Researcher: This site on a DNA-binding protein poses a mixed chemical problem: a binder has to cover nonpolar and aromatic side chains while accommodating both positive and negative charges beside them.

The target is: MPANSGTGPVCFDWDEYERWMRQATDTLESAKVDADHAFFNWACFKAQQAGEYAIKAILHGLGYPAIGHSIVVLADRLKGLDVEIGDSLMADARLLDRHYIPPRYPNSYPSGSPLDYYDDPTSQQAIEASRRVLRFVENLANEAMEA

The starting minibinder, of 75 residues, is: GEIYKKLLPLATEKMNEKVAEGVDVEETLEEIKEIVSEYLSKEQLAALFVEVAMEADLSDEQIEQVFDFVDELMQ

The predicted pose of the binder on its target:
């Protein structure tokens, strides 16, 4: 048996962090492209996905389980690790989680397409909330490197 | 639509009430689903439940149960 490091959560896993964080940043950029092309519902969904991937990135980096699709739940696990998370970031997480279902399905609405019920201001609000979540994660990862 | 907007606060209140009584979240979601399914599509119901999870006074484990329920509903 190779020597057991025995330090899973103690050693930051940069490879896993970067892998998930790359997915988060690529997804947020894709959301911006969708918004630029007036696909506002898809921009909102991708903004939620990007936030989800970003919180998963830091949890994986820290060596903790990162299961589920709720950014609220995933972010709250960081609070359980004595990471300071403010009310405004949790509000961003709740805003993003509301975009988990409706943008994807015509039957979310009584007629037409989800696109008919989304607009540019809504998509920009979601993108900006997601950007704040990604920025928070990046700052936290930098702090983990310095510790 | 308009009926969805009226159902959200009622479903949120029912969730808070049932959780305070110690009723399981999944059981409460099934109850709400039985009551509102003739008014809402499956997708509207899933969206309603995510909104309830964001509005109600639920623990992380309970929010996770709501998302699991929604995921199973949507497959």
């Amino acid at each position: 048996m190779p020597a057991n490091s025995g330090t899973g959560p103690v050693c930051f896993d940069w490879d896993e962090y970067e892998r998930w964080m790359r997915q988060a940043t690529d997804t947020l950029e894709s959301a911006k492209v969708d918004a630029d092309h007036a696909f506002f519902n898809w921009a909102c969904f991708k903004a939620q996905q990007a936030g989800e991937y970003a919180i998963k990135a830091i949890l994986h980096g820290l060596g903790y389980p990162a299961i589920g699709h709720s950014i609220v739940v995933l972010a709250d696990r960081l609070k359980g690790l004595d990471v300071e998370i403010g009310d405004s970031l949790m509000a961003d997480a709740r805003l993003l989680d509301r975009h988990y279902i409706p943008p994807r399905y015509p039957n979310s609405y009584p007629s037409g397409s989800p696109l008919d019920y989304y607009d540019d201001p809504t998509s920009q609000q979601a993108i900006e909330a997601s950007r704040r979540v990604l920025r928070f994660v990046e700052n936290l990862a930098n702090e983990a490197m310095e510790a | 639509g308009e009926i969805y907007k009226k159902l959200l606060p009622l479903a949120t209140e029912k969730m808070n009430e049932k959780v305070a009584e110690g009723v399981d979240v999944e059981e409460t979601l099934e109850e709400i689903k039985e009551i509102v399914s003739e008014y809402l599509s499956k997708e509207q119901l899933a969206a309603l439940f995510v909104e309830v999870a964001m509005e109600a006074d639920l623990s992380d484990e309970q929010i996770e149960q709501v998302f699991d329920f929604v995921d199973e509903l949507m497959q």

Modeller: All structures and binding outcomes here are computed predictions, not measurements. Initially, binder helix 3 lies against target R98, I101 and P102, while helix 4 meets target H69, V73 and Y100. Each trial edits the best design so far, called the reference.

Researcher: Is E51->D/E55->D an upgrade or a downgrade for binding?

Modeller: A predicted upgrade, and it becomes the reference. Both helix 3 acids keep their salt bridges to target R98 with side chains one carbon shorter. Binder E43, E64 and D71 also gain contact with target S108, V73 and Y100, respectively. Shorter acids may let the helices settle closer, though neither edit is tested alone.

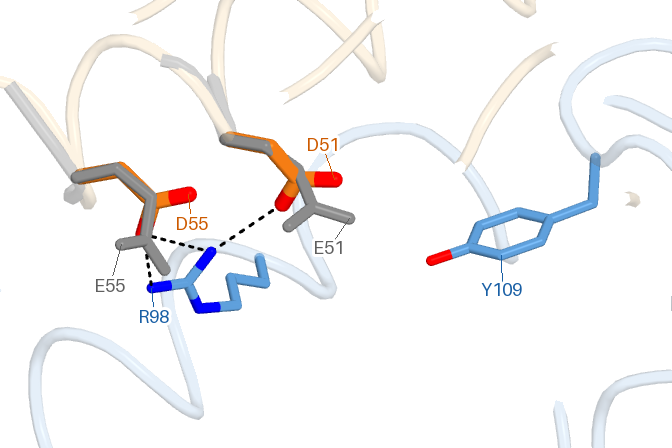
E51->D/E55->D near target R98 and Y109, with old side chains gray, new ones orange and target residues blue. The close-ups each come from a single predicted structure, whose polar contacts are dashed; the description keeps to bonds found in a majority of the models.

Researcher: Is the binder worse than the reference after D60->K/F67->L?

Modeller: Yes, it is predicted to bind far worse. On helix 4, lysine removes a like-charge pairing with target D76 but loses target V73. The F67 ring lies against target H69, S70, D97 and Y100, whereas leucine only grazes S70. Losing that broad aromatic contact is the likelier cause, but the edits are not separated.

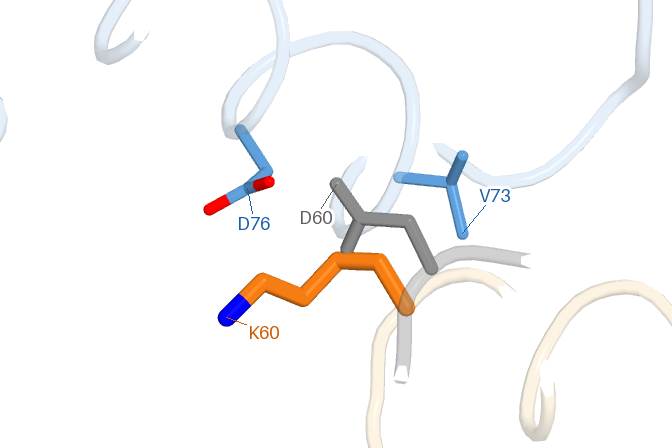
D60->K beside target V73 and D76.

Researcher: Would E61->D make the binder better?

Modeller: Probably not; predicted binding looks unchanged, so the reference stays. Neither acid at this helix 4 position makes lasting contact with the target.

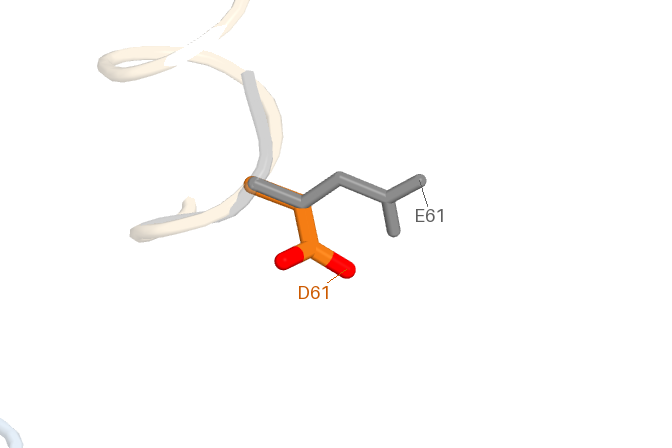
E61->D, with no target residue close enough to draw.

Researcher: Does the A46->K variant bind less or more avidly than the reference?

Modeller: Far less avidly, by prediction. Both side chains touch target I101 from helix 3, so the contacts alone don't explain it. A long, charged residue plausibly suits that nonpolar neighbour poorly.

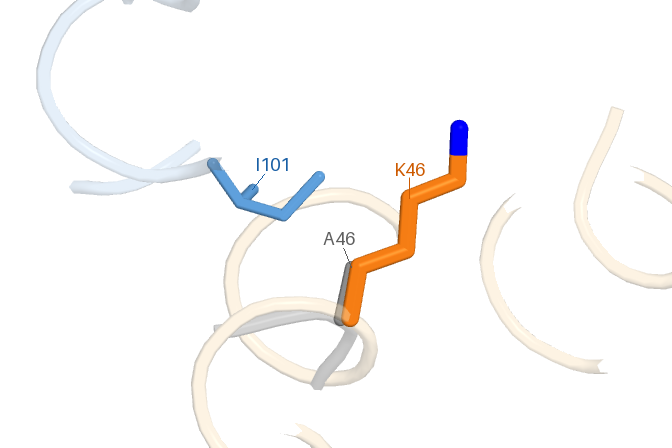
A46->K beside target I101.

Researcher: Does Y4->M/V50->F bring about stronger binding?

Modeller: No, predicted binding weakens sharply, and the binder cannot be placed reliably. In the reference, Y4 on helix 1 touches target P110, and V50 on helix 3 skims target D97, R98 and I101. Phenylalanine may crowd that space, although losing the tyrosine could also matter.

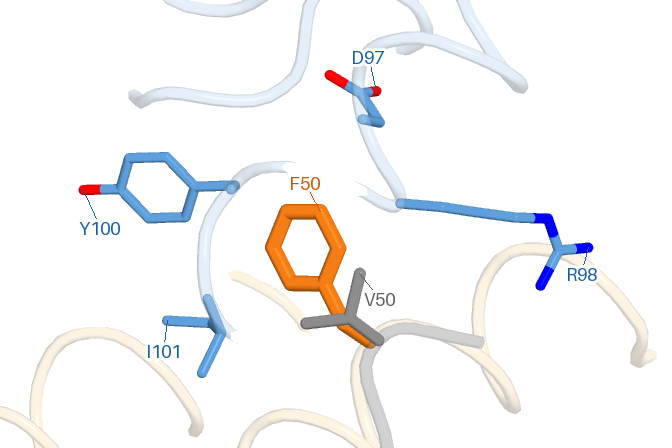
V50->F among target D97, R98, Y100 and I101.

Researcher: Is Q44->W/D71->F an upgrade or a downgrade?

Modeller: A large predicted downgrade. Q44 on helix 3 touches target S108 and hydrogen-bonds to the Y109 backbone, while D71 on helix 4 hydrogen-bonds to target Y100. Neither aromatic replacement holds a contact. Binder V50 gains some packing, but binder S41, A46 and M54 lose their respective contacts with target N107, I101 and V72. Bulk seems a poor substitute for these polar interactions.

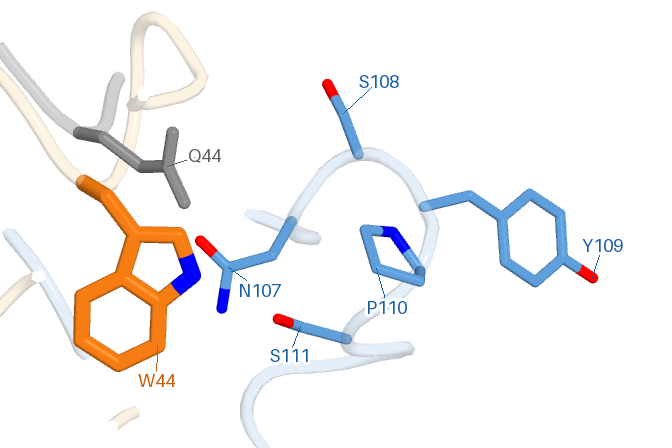
Q44->W near target N107, S108, Y109, P110 and S111.

Researcher: Is the binder worse after Q44->E/D71->Y?

Modeller: Yes, far worse in the prediction, with no dependable bound arrangement. Glutamate keeps glutamine's size but cannot donate a hydrogen bond to the target backbone, and tyrosine puts a large ring where a short acid meets target Y100. Either could be responsible.

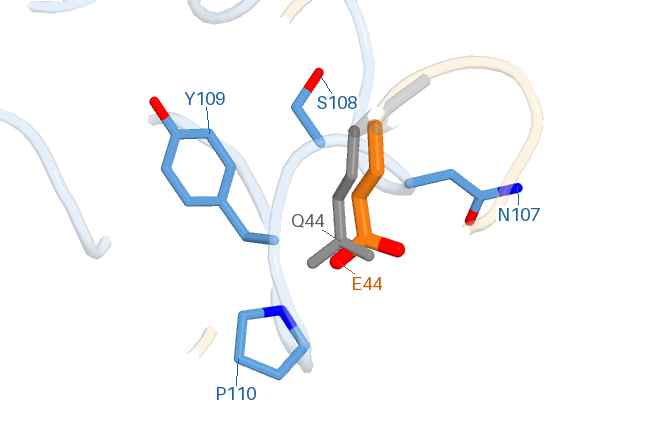
Q44->E near target N107, S108, Y109 and P110.

Researcher: Would M54->D improve the binder?

Modeller: Probably not; computed binding looks far worse, and the binder's placement becomes uncertain. M54 reaches from helix 3 to target V72, R94, D97 and R98. Aspartate probably gives up that nonpolar packing while bringing negative charge near D97.

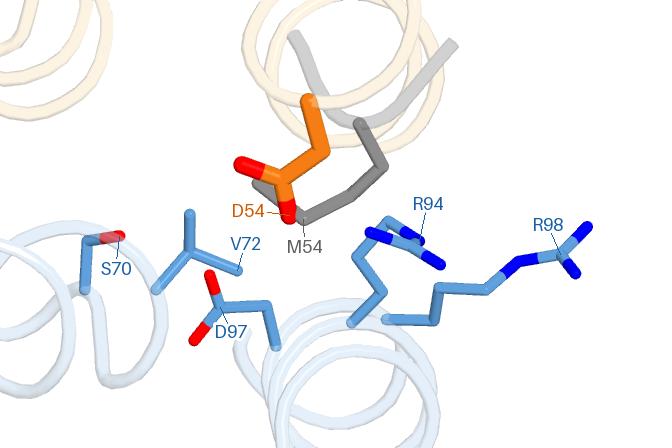
M54->D among target S70, V72, R94, D97 and R98.

Researcher: Does S41->T/E64->Q bind less or more avidly?

Modeller: More avidly, as modelled, and both edits carry forward. In the loop before helix 3, threonine keeps serine's hydrogen bond to the target N107 backbone and adds packing against that residue. On helix 4, glutamine still touches target V73 but gives up the salt bridge to R77. Binder E43 also loses target S108. Threonine's extra methyl may help, but the credit cannot be divided.

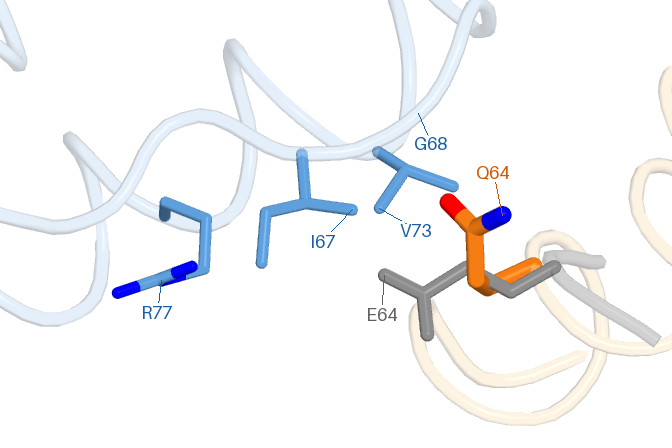
E64->Q near target I67, G68, V73 and R77.

Researcher: Does V50->A give stronger binding than this reference?

Modeller: No, modelled binding weakens greatly, leaving no reliable placement. Valine's light contact with target D97, R98 and I101 hardly explains so large a loss. Together with the phenylalanine variant, this suggests that a medium-sized side chain is needed, perhaps to support the binder's own packing.

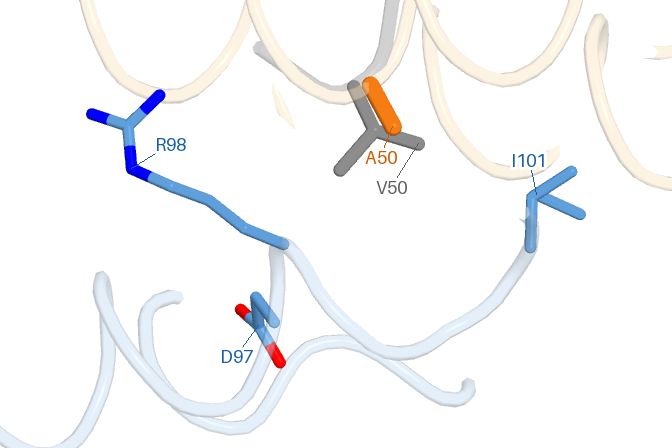
V50->A near target D97, R98 and I101.

Researcher: Is E43->F/F67->Y an upgrade or a downgrade?

Modeller: A large downgrade in predicted binding. Binder position 43, on helix 3, trades target Y105 and N107 for I101, P102 and Y118. Tyrosine at 67 keeps the ring's contacts and adds a hydrogen bond to the target D97 backbone. However, the binder shifts, and its T41 and Q44 lose target N107 and S108. The new contacts apparently don't repay those losses.

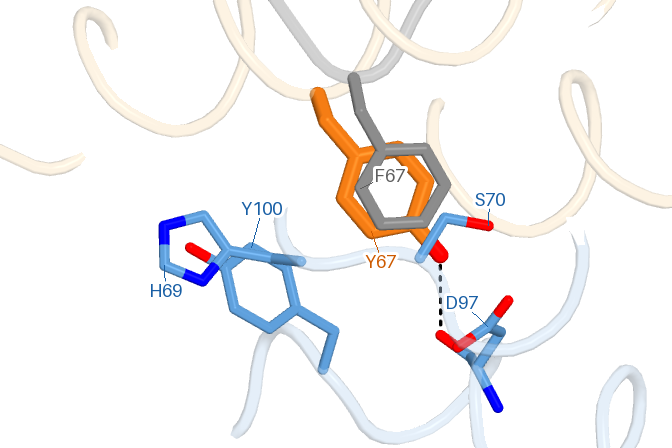
F67->Y among target H69, S70, D97 and Y100.

Researcher: Does Q44->F/V70->S leave a worse binder than the reference?

Modeller: Yes, it is expected to bind far worse, and no convincing complex emerges. Phenylalanine removes the amide beside target S108, while serine replaces a helix 4 valine that rests against target I101. Either mismatch in size and polarity could account for it.

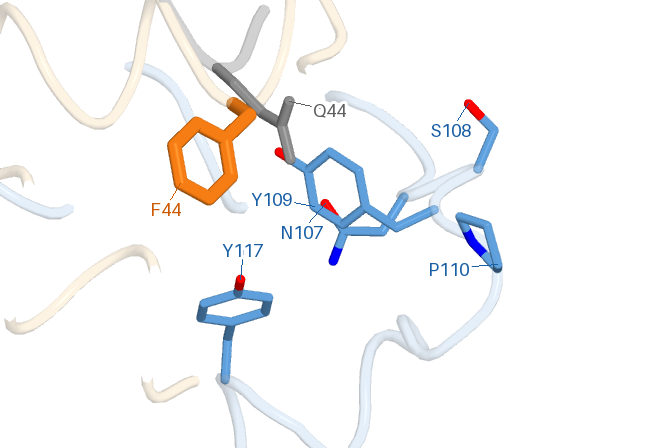
Q44->F near target N107, S108, Y109, P110 and Y117.

Researcher: Would E38->K make the binder better?

Modeller: Probably not; computed binding looks about the same, and the edit is not kept. This helix 2 position has no persistent target contact with either charge, which may be why the reversal matters little.

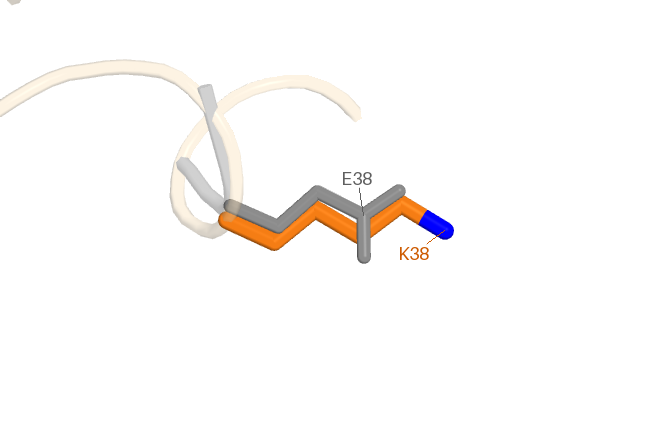
E38->K, with no target residue near enough to show.

Researcher: Does M54->F bind less or more avidly?

Modeller: Far less avidly, according to the prediction. The ring touches the same target residues as methionine, V72, R94, D97 and R98, so lost partners don't explain it. Since aspartate also fares badly, the site may need methionine's combination of nonpolar character and flexibility.

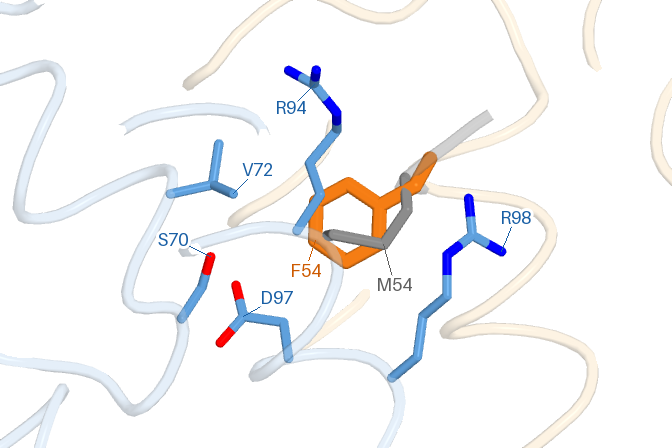
M54->F among target S70, V72, R94, D97 and R98.

Researcher: Does the pair M54->F/I63->E strengthen binding?

Modeller: No, predicted binding falls far below the reference. F54 again keeps methionine's neighbours. On helix 4, isoleucine's packing against target V73 gives way to an acid close to target D76, and binder F67 loses target H69 and Y100. Repulsion is plausible, but M54->F already causes a large loss alone.

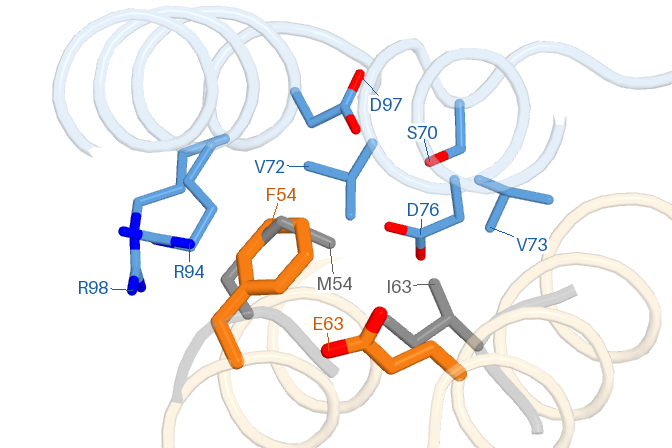
M54->F/I63->E near target V72, V73, D76, R94, D97 and R98.

Researcher: Is D60->A an upgrade or a downgrade?

Modeller: A predicted upgrade, and it becomes the reference. Aspartate touches target V73 and D76, while alanine touches only D76. Removing an acid from beside another acid probably outweighs the lost packing. The earlier lysine also removes that charge, but its accompanying F67->L edit may mask any benefit.

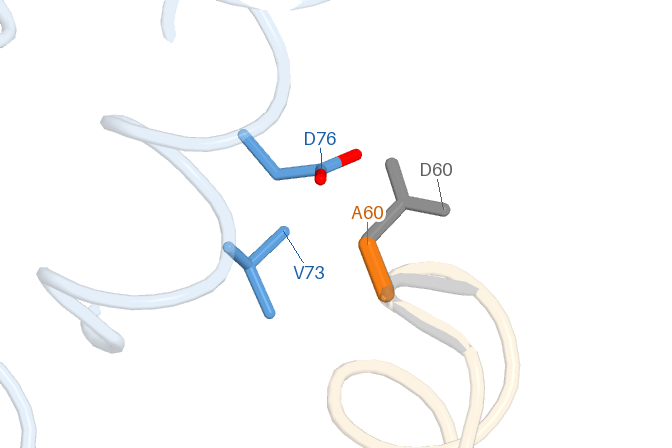
D60->A beside target V73 and D76.

Researcher: Is the binder worse after E43->Q?

Modeller: Yes, it is modelled to bind worse. Glutamine still touches target Y105 and N107, but binder T41 loses its hydrogen bond to N107, and binder Q44 leaves target S108. Those contacts also vanish in the variant with phenylalanine at 43, suggesting that glutamate helps position this stretch.

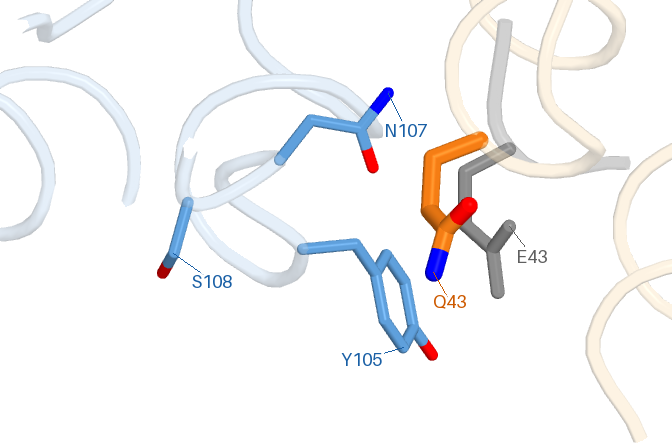
E43->Q beside target Y105 and N107.

Researcher: Would A47->H make the binder better?

Modeller: Probably not; predicted binding looks far worse. This helix 3 alanine fits against target I101 and P102, whereas histidine retains only P102. The ring is probably too large for such a close approach.

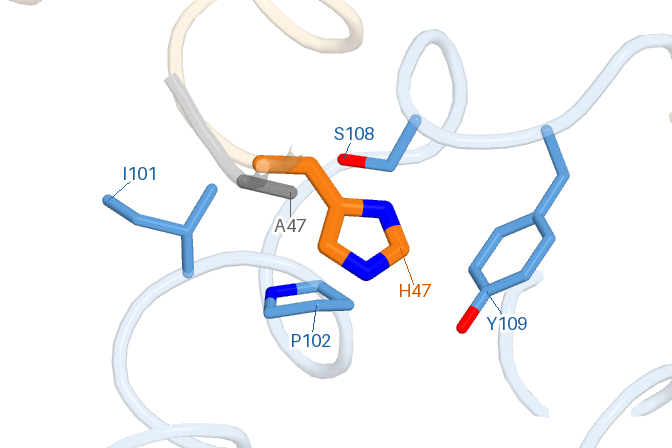
A47->H near target I101, P102, S108 and Y109.

Researcher: Which design is best overall?

Modeller: The one carrying S41->T/E51->D/E55->D/D60->A/E64->Q. It is predicted to bind far better than the start, with a confidently modelled interface.

Its sequence is: GEIYKKLLPLATEKMNEKVAEGVDVEETLEEIKEIVSEYLTKEQLAALFVDVAMDADLSAEQIQQVFDFVDELMQ

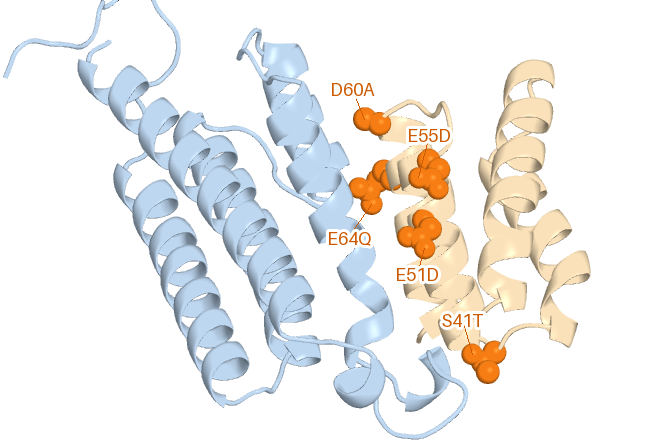
The whole final complex, with the target pale blue, the binder pale orange and side chains that differ from the start as orange spheres.

Researcher: What does this target want from a binder?

Modeller: The predictions favor a closely fitted nonpolar centre on helices 3 and 4. That means small alanines at binder 46 and 47 against target I101, valine at 50, and flexible methionine at 54 beside target V72. Binder I63, F67 and V70 cover target V73, Y100 and I101, respectively, though their importance is inferred from paired edits.

Around that centre, they favor short acids at binder 51 and 55 for target R98, and alanine at 60 beside target D76. Binder T41, E43 and Q44 supply polar contacts around target N107 and S108, binder D71 hydrogen-bonds to target Y100, and position 64 can be a neutral glutamine.

They disfavor adding bulk or charge in the centre, shrinking binder V50 or F67, replacing the polar contacts with aromatic rings, and placing acids beside target D76.